Substitutions in an antibody Fv against a Streptomyces LexA domain protein

The target is a LexA repressor DNA-binding domain-containing protein from Streptomyces.

Target sequence: MLVKDHLTERQERILKCIRDWIAEHGEAPSVREIGRAVGLSSKSSVAYQLDRMEQLGVIDRSVRRGRGRGIALPR

Starting Fv, with VH and VL each numbered sequentially: VH: EVQLVQSGAEVKKPGESLKISCKGSGYTFTKYEIGWVRQMPGKGLEWMGMIYLDISRTRYSPSFQGQVTISADKSITTAYLQWSSLKASDTAMYYCARLPIDFDEDPDMPWGQGTLVTVSS VL: DIVMTQTPLSSPVTLGQPASISCRSSQSLENFKGDYELSWLQQRPGQPPRLLIYKASNRASGVPDRFSGSGAGTDFTLKISRVEAEDVGVYYCMQLDDIPFTFGGGTKVEIK

Structure prediction before any mutation:
Amino acid sequence: MLVKDHLTERQERILKCIRDWIAEHGEAPSVREIGRAVGLSSKSSVAYQLDRMEQLGVIDRSVRRGRGRGIALPR
Amino acid sequence: EVQLVQSGAEVKKPGESLKISCKGSGYTFTKYEIGWVRQMPGKGLEWMGMIYLDISRTRYSPSFQGQVTISADKSITTAYLQWSSLKASDTAMYYCARLPIDFDEDPDMPWGQGTLVTVSS
Amino acid sequence: DIVMTQTPLSSPVTLGQPASISCRSSQSLENFKGDYELSWLQQRPGQPPRLLIYKASNRASGVPDRFSGSGAGTDFTLKISRVEAEDVGVYYCMQLDDIPFTFGGGTKVEIK
Repeated sequence: MLVKDHLTERQERILKCIRDWIAEHGEAPSVREIGRAVGLSSKSSVAYQLDRMEQLGVIDRSVRRGRGRGIALPR
Repeated sequence: EVQLVQSGAEVKKPGESLKISCKGSGYTFTKYEIGWVRQMPGKGLEWMGMIYLDISRTRYSPSFQGQVTISADKSITTAYLQWSSLKASDTAMYYCARLPIDFDEDPDMPWGQGTLVTVSS
Repeated sequence: DIVMTQTPLSSPVTLGQPASISCRSSQSLENFKGDYELSWLQQRPGQPPRLLIYKASNRASGVPDRFSGSGAGTDFTLKISRVEAEDVGVYYCMQLDDIPFTFGGGTKVEIK
């Protein structure tokens, strides 16, 4: 699993945040909720990490969900 | 010393293609983003978009989406801005800049010297 | 998109006197840590922009201490305590909180 083996520690924390948030709330966290949970300072800093994680295939943002915060975990 | 060196001034006609370059040196090229900024004559600065060099992923300002192509060649540490068909309204100064991901970790924003593009019939 | 509004458009200043430039954003630039993602850039005639101030109030490396930034929320100010001839140019505020990044319209500082 070379893709998952190349996640940074921060990206692993983001993935855990998304997984745990969905399990608890039934929806993905906002960029602000992600940033606060993992210590990123701005919307642009979170977007940077999400773009990289999407390119690596560990999250999916191709489908809009609800208020346009469509982050899903691949099955 | 971090440097961004851009290609020289261009004089073109409407409908011609153009690809201008921004060569980075003095740092690990793929660990940063390169952004492009337009400055039309006598006007202010406009962010056009950027490229994440490690994954070759681009993000465009909505105003520039579909109008230009941002790309890079990592082997020569160079980013590009490209038009398939220039318009007279593309006449402007174009800058590249290395954008900070986190100012607390890297409080610097080096800029290229600019490339003047003139499009006239 | 976050709209950035600068005033004044032009600031003619007597050499050695202060200058003050205002920037207002259409929404708060407060980041998740309580700082503000507002930068100030200087563009001298014929030169590319250069970073002066980041996160509203921090001077970039090599920037003289006559330059200072302040503000919070949506209202920010750049001050030059004593304008020197080399300070002639156009000053821009820039927000880095959300994509697309956006600039103020610029303020021209000139010696009268």

The structures and binding effects described here, however plausible, are computed predictions rather than measurements.

1. VH E33L with VL D97L is predicted to diminish binding. In the starting Fv, VH Glu33 lies against target Tyr48, while VL Asp97 forms a salt bridge with target Lys43 and a backbone hydrogen bond with target Ser44. Two leucines may suit this polar surface poorly, although the variant cannot be placed reliably on the target. The starting Fv remains the working design.

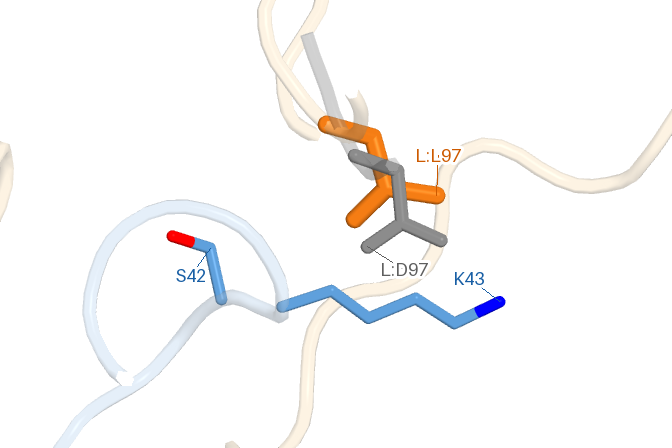
VL D97L is shown by target Ser42 and Lys43, with the old side chain gray, the new one orange and target residues blue. Dashes in these pictures mark polar contacts in a single prediction; the discussion ignores those that don't recur across predictions.

2. The VL N31I/F101I variant is expected to be a much weaker binder. VL Asn31 normally touches target Ser41 and Ser42, and VL Phe101 rests on target Ser44. The new contacts are uncertain, but branched, nonpolar isoleucine may fit these serines less well than the amide or flat ring it replaces.

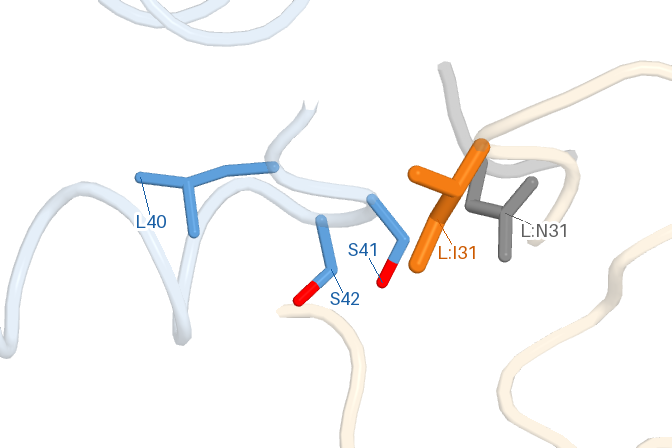
VL N31I is overlaid on the earlier pose beside target Leu40, Ser41 and Ser42.

3. VL K33F/D97T is predicted to diminish binding. VL Lys33 hydrogen-bonds to the backbone of target Gly39 and touches target Ser41. A phenylalanine side chain cannot donate such a bond, and threonine removes the negative charge near target Lys43. Either loss could matter, and no dependable model of the complex emerges.

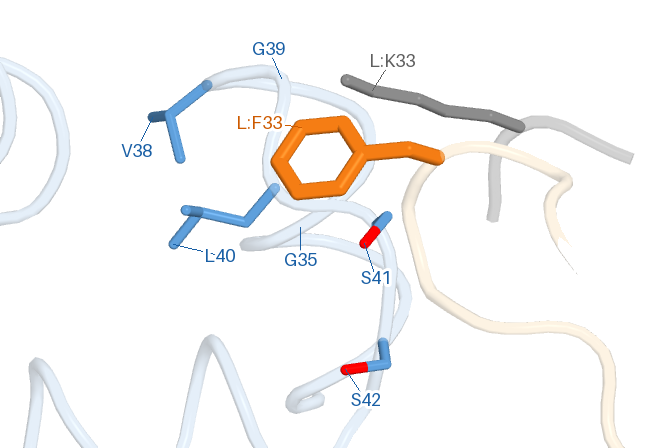
VL K33F is superimposed on the earlier pose near target Gly39, Leu40 and Ser41.

4. Combining VH R59G with VL D97T is expected to give a far weaker binder. VH Arg59 lies against target Asp51 and pairs with its charge, which glycine cannot do. With VL Asp97 also replaced, each chain loses a charged partner for the target, perhaps explaining why no clear binding position is found.

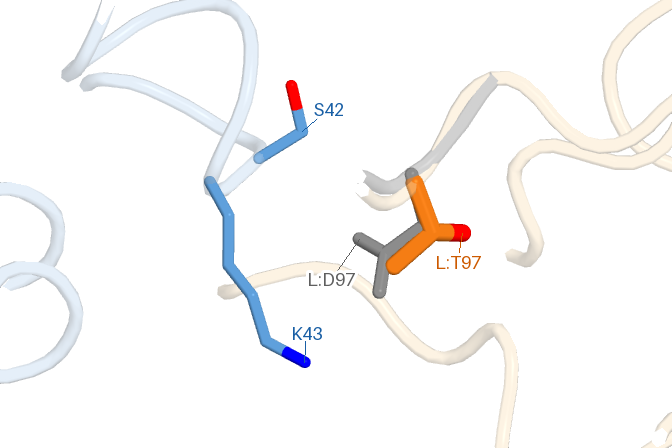
VL D97T is laid onto the earlier pose next to target Ser42 and Lys43.

5. VH I55V with VL D97S is predicted to diminish binding sharply. Valine shortens a side chain that rests on target Arg52 and Gln55, while serine removes the acid facing target Lys43. The variant's contacts are unresolved, so the size of the drop is not readily explained.

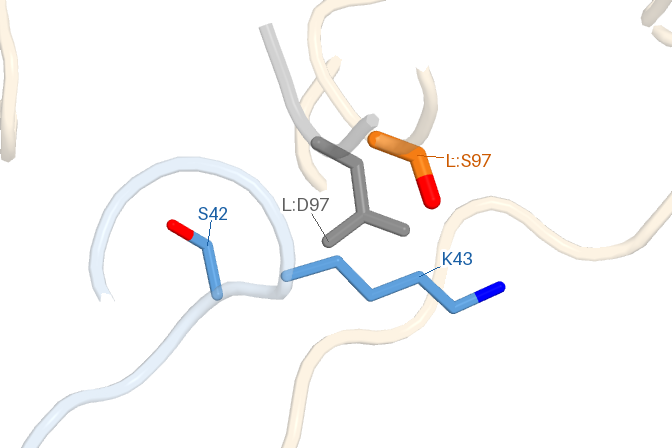
VL D97S appears with target Ser42 and Lys43.

6. A weaker binder is expected from VH I55W with VL F32Y. VL Phe32 nestles among target Val31, Arg32, Gly35 and Ser41 through Lys43, where even an added hydroxyl may be hard to accommodate. Tryptophan could likewise crowd target Arg52 and Gln55. Both inferences rest on the old contacts, since the new arrangement is uncertain.

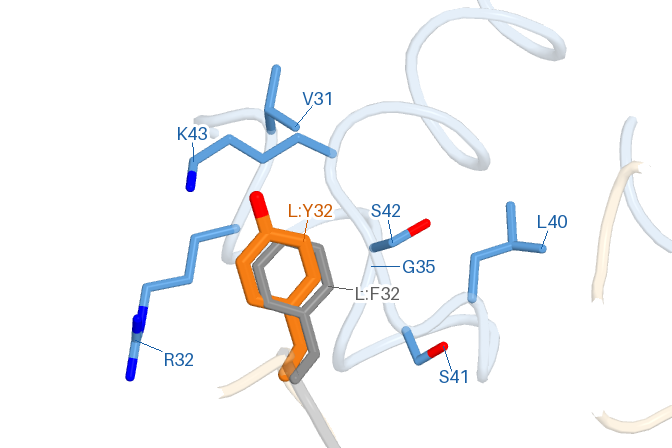
VL F32Y is shown among target Val31, Arg32, Gly35 and Leu40 through Lys43.

7. VH Y52W with VL F32H is predicted to diminish binding. VH Tyr52 contacts target Tyr48 and hydrogen-bonds to target Asp51. Tryptophan lacks its hydroxyl, and histidine offers a smaller, more polar ring than VL Phe32. No reliable complex results, suggesting that aromatic character alone is insufficient at one or both sites.

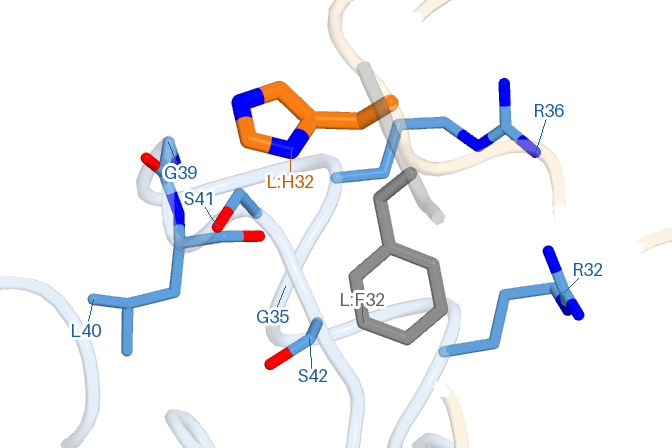
VL F32H is drawn near target Arg32, Gly35, Arg36 and Ser41.

8. VL N31R/K33H is expected to make a much weaker binder. The original residues sit against the target loop from Gly39 to Ser42. Arginine may be too long for the space beside the serines, and histidine too short to reach the backbone of target Gly39, though the modelled placement is too doubtful to tell.

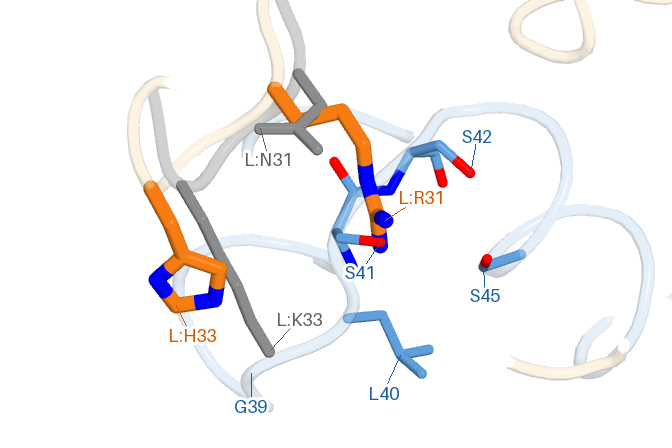
VL N31R/K33H is overlaid on the earlier pose with target Gly39 through Ser42 and Ser45.

9. VH D54Q with VL F32E is predicted to diminish binding greatly. Neutral glutamine cannot keep the salt bridge from VH Asp54 to target Arg52, and glutamate puts a charge where the phenyl ring lay against target Val31 and Gly35. Both changes are plausibly costly, but the new contacts cannot be established.

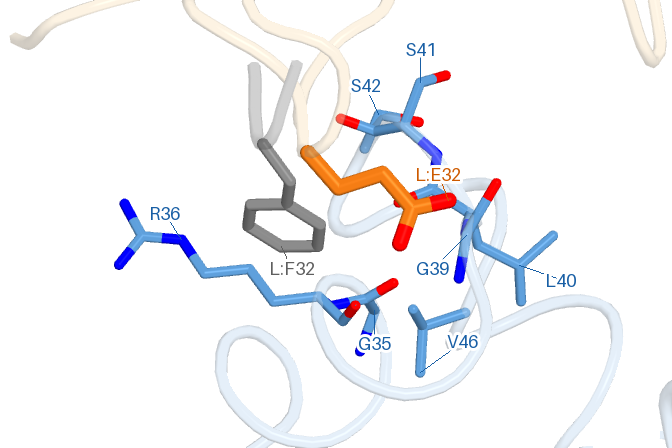
VL F32E is superimposed on the earlier pose near target Gly35, Arg36, Leu40 and Val46.

10. The VL D97Y/D98Q variant is expected to be a far weaker binder. Both aspartates contact target Lys43, the first through a salt bridge. The variant has no well-defined position on the target, and removing neighboring negative charges beside a lysine is a plausible cause.

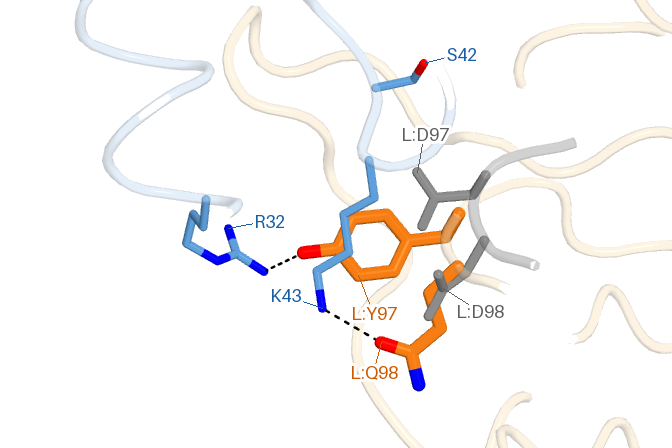
VL D97Y/D98Q is shown with target Arg32, Ser42 and Lys43.

11. Pairing VH I55M with VL F32P is predicted to diminish binding severely. Besides its ring contacts, VL Phe32 shares a backbone hydrogen bond with target Ser41. Proline removes the aromatic ring and may distort that backbone, while methionine changes the shape facing target Arg52 and Gln55. No trustworthy structure is available to check either effect.

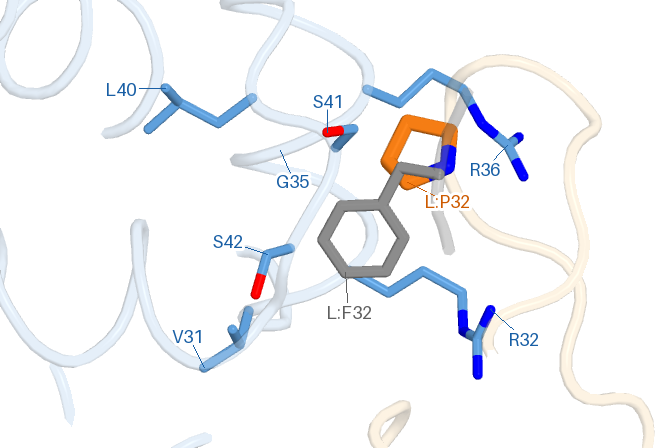
VL F32P appears beside target Val31, Arg32, Gly35 and Ser41.

12. VH Y52H with VL D97Q is expected to yield a weaker binder. Histidine may fall short of target Asp51, which tyrosine reaches with its hydroxyl, and glutamine offers target Lys43 no opposite charge. The binding geometry is uncertain, and the working design is still the starting Fv.

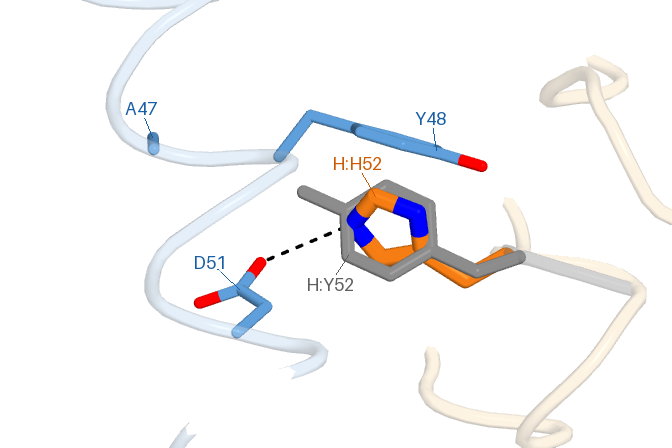
VH Y52H is drawn with target Ala47, Tyr48 and Asp51.

13. VH I101P/E105L is predicted to boost binding greatly. VH Ile101 lay against target Tyr48 and made a backbone hydrogen bond to target Ser45, whereas proline only grazes the tyrosine. VH Glu105 brushed target Arg10, and leucine makes no lasting contact. The gains lie elsewhere: VH Asp102 now forms a salt bridge with target Arg10 and touches target Leu40, and VH Arg57 meets target Gln55. The substitutions may together reshape CDR-H3 so that its aspartate is better presented. Both enter the working design.

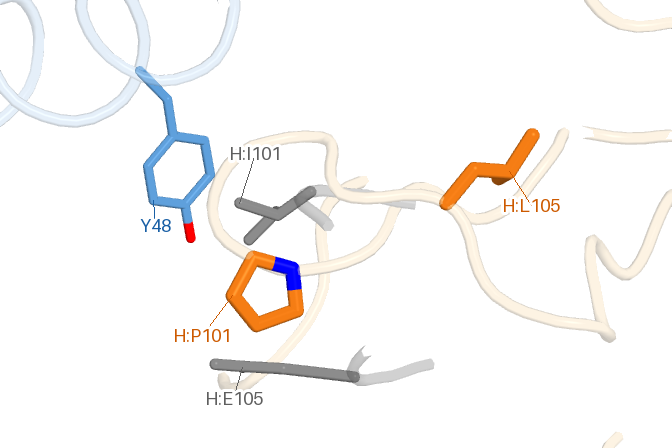
VH I101P/E105L is shown with target Tyr48, the old binder being laid onto the new pose.

14. VL D97E/I99L is expected to make a stronger binder. VL Glu97 gives up the salt bridge to target Lys43 but gains a backbone hydrogen bond with it, keeps the one to target Ser44, and touches target Ser42. VL Leu99 settles against target Ser44, which isoleucine only skimmed. Elsewhere, VH Arg57 gains a salt bridge to target Asp51, and VH Asp104 a hydrogen bond to target Ser41. A closer fit along the serine-rich stretch may explain the gain, and both substitutions are carried forward.

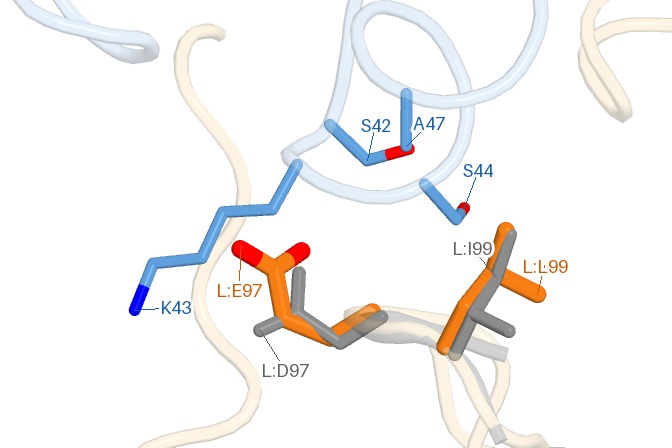
VL D97E/I99L appears with target Ser42, Lys43, Ser44 and Ala47.

15. VH F103W/D104I is predicted to diminish binding sharply. Tryptophan keeps phenylalanine's contacts with target Ser44 and Tyr48 and adds a hydrogen bond to that serine. Isoleucine, however, loses the hydrogen bonds from VH Asp104 to target Ser41 and Ser45, and the salt bridge between VH Glu33 and target Arg52 also disappears. These polar losses probably outweigh the added bond, and the pair is not kept.

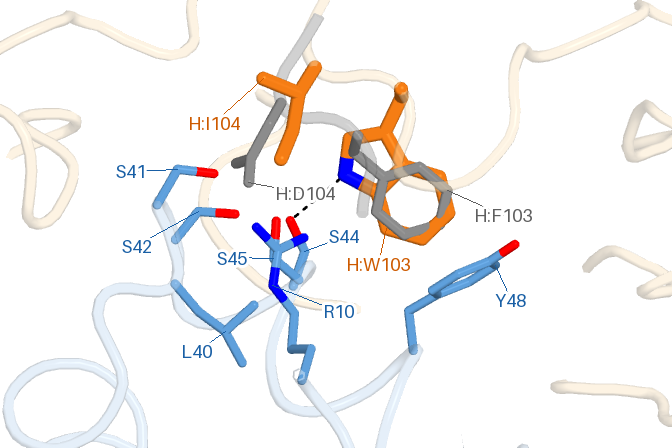
VH F103W/D104I is drawn near target Ser41, Ser44, Ser45 and Tyr48.

16. A much weaker binder is expected from VL E37K/E97Q. VL Lys37 retains the contact with target Ser42 and adds a hydrogen bond to target Ser41, but VL Gln97 keeps only the backbone bond to target Ser44. VH Arg57 also loses its salt bridge to target Asp51, VL Phe32 its contact with target Val31, and VL Leu99 its contact with target Ser44. Making the surface near target Lys43 more positive may unsettle the wider interface. The working design is unchanged.

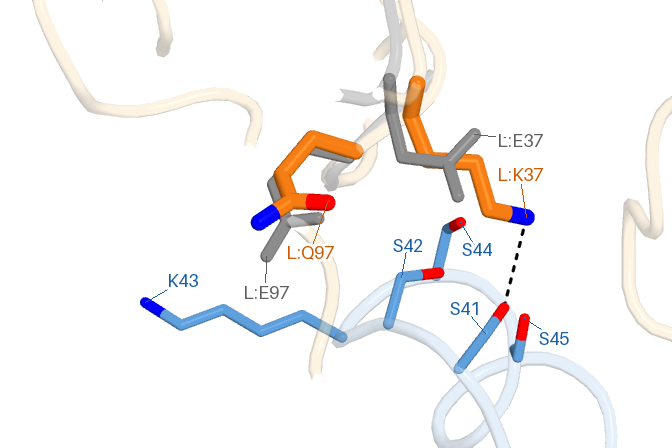
VL E37K/E97Q is shown along target Ser41 through Ser45.

17. VH D102P with VL F32L is predicted to diminish binding greatly. VH Asp102 pairs with target Arg10, hydrogen-bonds to target Ser45 and Gln49, and touches target Leu40 and Tyr48. Proline would probably dismantle much of this network, while leucine lacks the flat face of VL Phe32. The variant cannot be positioned with confidence, and neither substitution is retained.

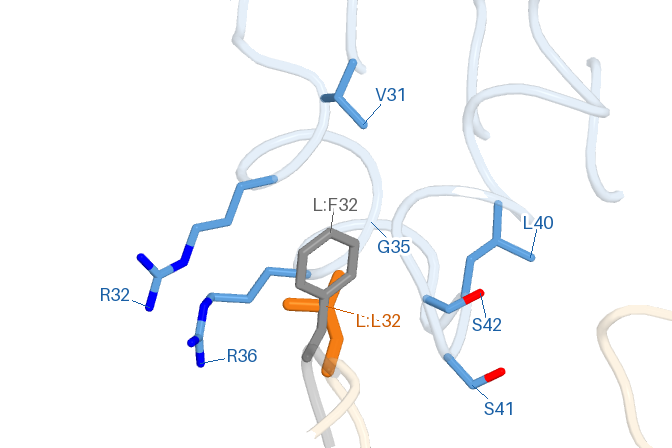
VL F32L appears among target Val31, Arg32, Gly35 and Ser41.

18. VH E33L/R57H is predicted to leave binding about the same. Leucine still rests on target Tyr48 but loses glutamate's hydrogen bond to it and the salt bridge to target Arg52. Histidine hydrogen-bonds to target Gln55 in place of arginine's salt bridges to target Asp51 and Glu54, and VH Asp104 loses its bond to target Ser41. Relief of repulsion between VH Arg57 and target Arg61 may compensate, but the contacts do not fully explain the tie. The pair is not adopted.

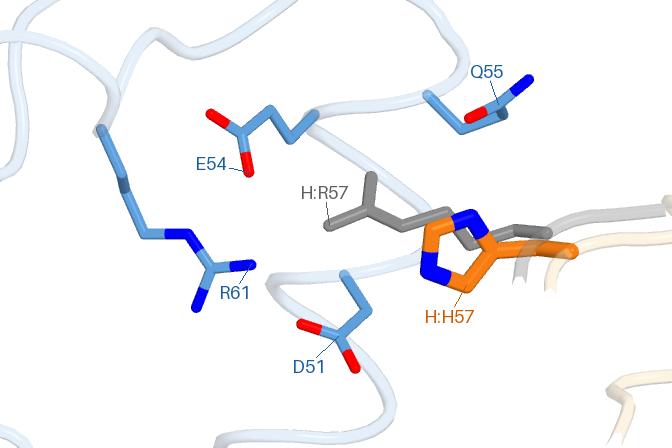
VH R57H is drawn with target Asp51, Glu54, Gln55 and Arg61.

The best design overall carries VH I101P/E105L and VL D97E/I99L. It is expected to be a much stronger binder than the starting Fv, and its interface is modelled with moderate confidence.

Final sequence: VH: EVQLVQSGAEVKKPGESLKISCKGSGYTFTKYEIGWVRQMPGKGLEWMGMIYLDISRTRYSPSFQGQVTISADKSITTAYLQWSSLKASDTAMYYCARLPPDFDLDPDMPWGQGTLVTVSS VL: DIVMTQTPLSSPVTLGQPASISCRSSQSLENFKGDYELSWLQQRPGQPPRLLIYKASNRASGVPDRFSGSGAGTDFTLKISRVEAEDVGVYYCMQLEDLPFTFGGGTKVEIK

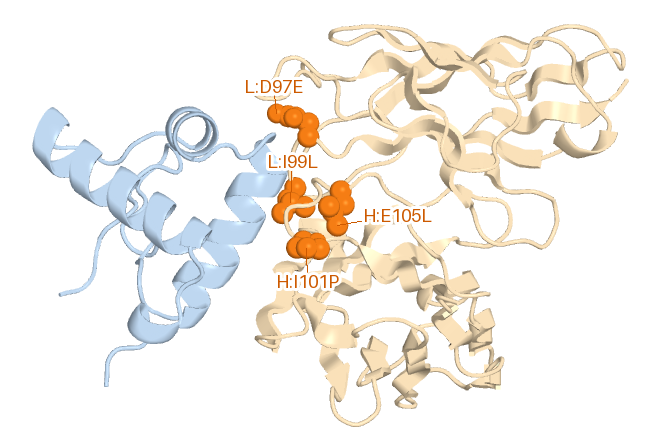
The final complex shows the target in pale blue and the binder in pale orange, with side chains that differ from the start as orange spheres.

The predictions favor a binder that meets the target's Ser41 to Ser45 stretch with hydrogen bonds and closely fitted side chains. On VL, this means Phe32 lying between that stretch and the helix bearing target Val31, flanked by Asn31 and Lys33, with acids at 37, 97 and 98 and nonpolar Leu99 and Phe101 against target Ser44. Every variant with a neutral residue at VL 97 is predicted to be weaker, although the favored glutamate makes no salt bridge there.

On VH, the predictions favor Pro101 together with Leu105, an aspartate at 102 for target Arg10 and Gln49, phenylalanine at 103 against target Tyr48, and an aspartate at 104 for the target serines. Along the target helix from Tyr48 to Gln55, they favor keeping aromatic Tyr52, acidic Asp54, nonpolar Ile55 and basic Arg59 of VH. The salt bridges of VH Glu33 and Arg57 appear dispensable, at least when replaced together.

The changes to avoid are replacing VL Phe32, neutralizing or reversing the acids near target Lys43, and exchanging VH Asp102 or Asp104 for nonpolar residues. Because every variant changes two positions, these preferences are inferred from pairs, and no substitution's individual effect is established.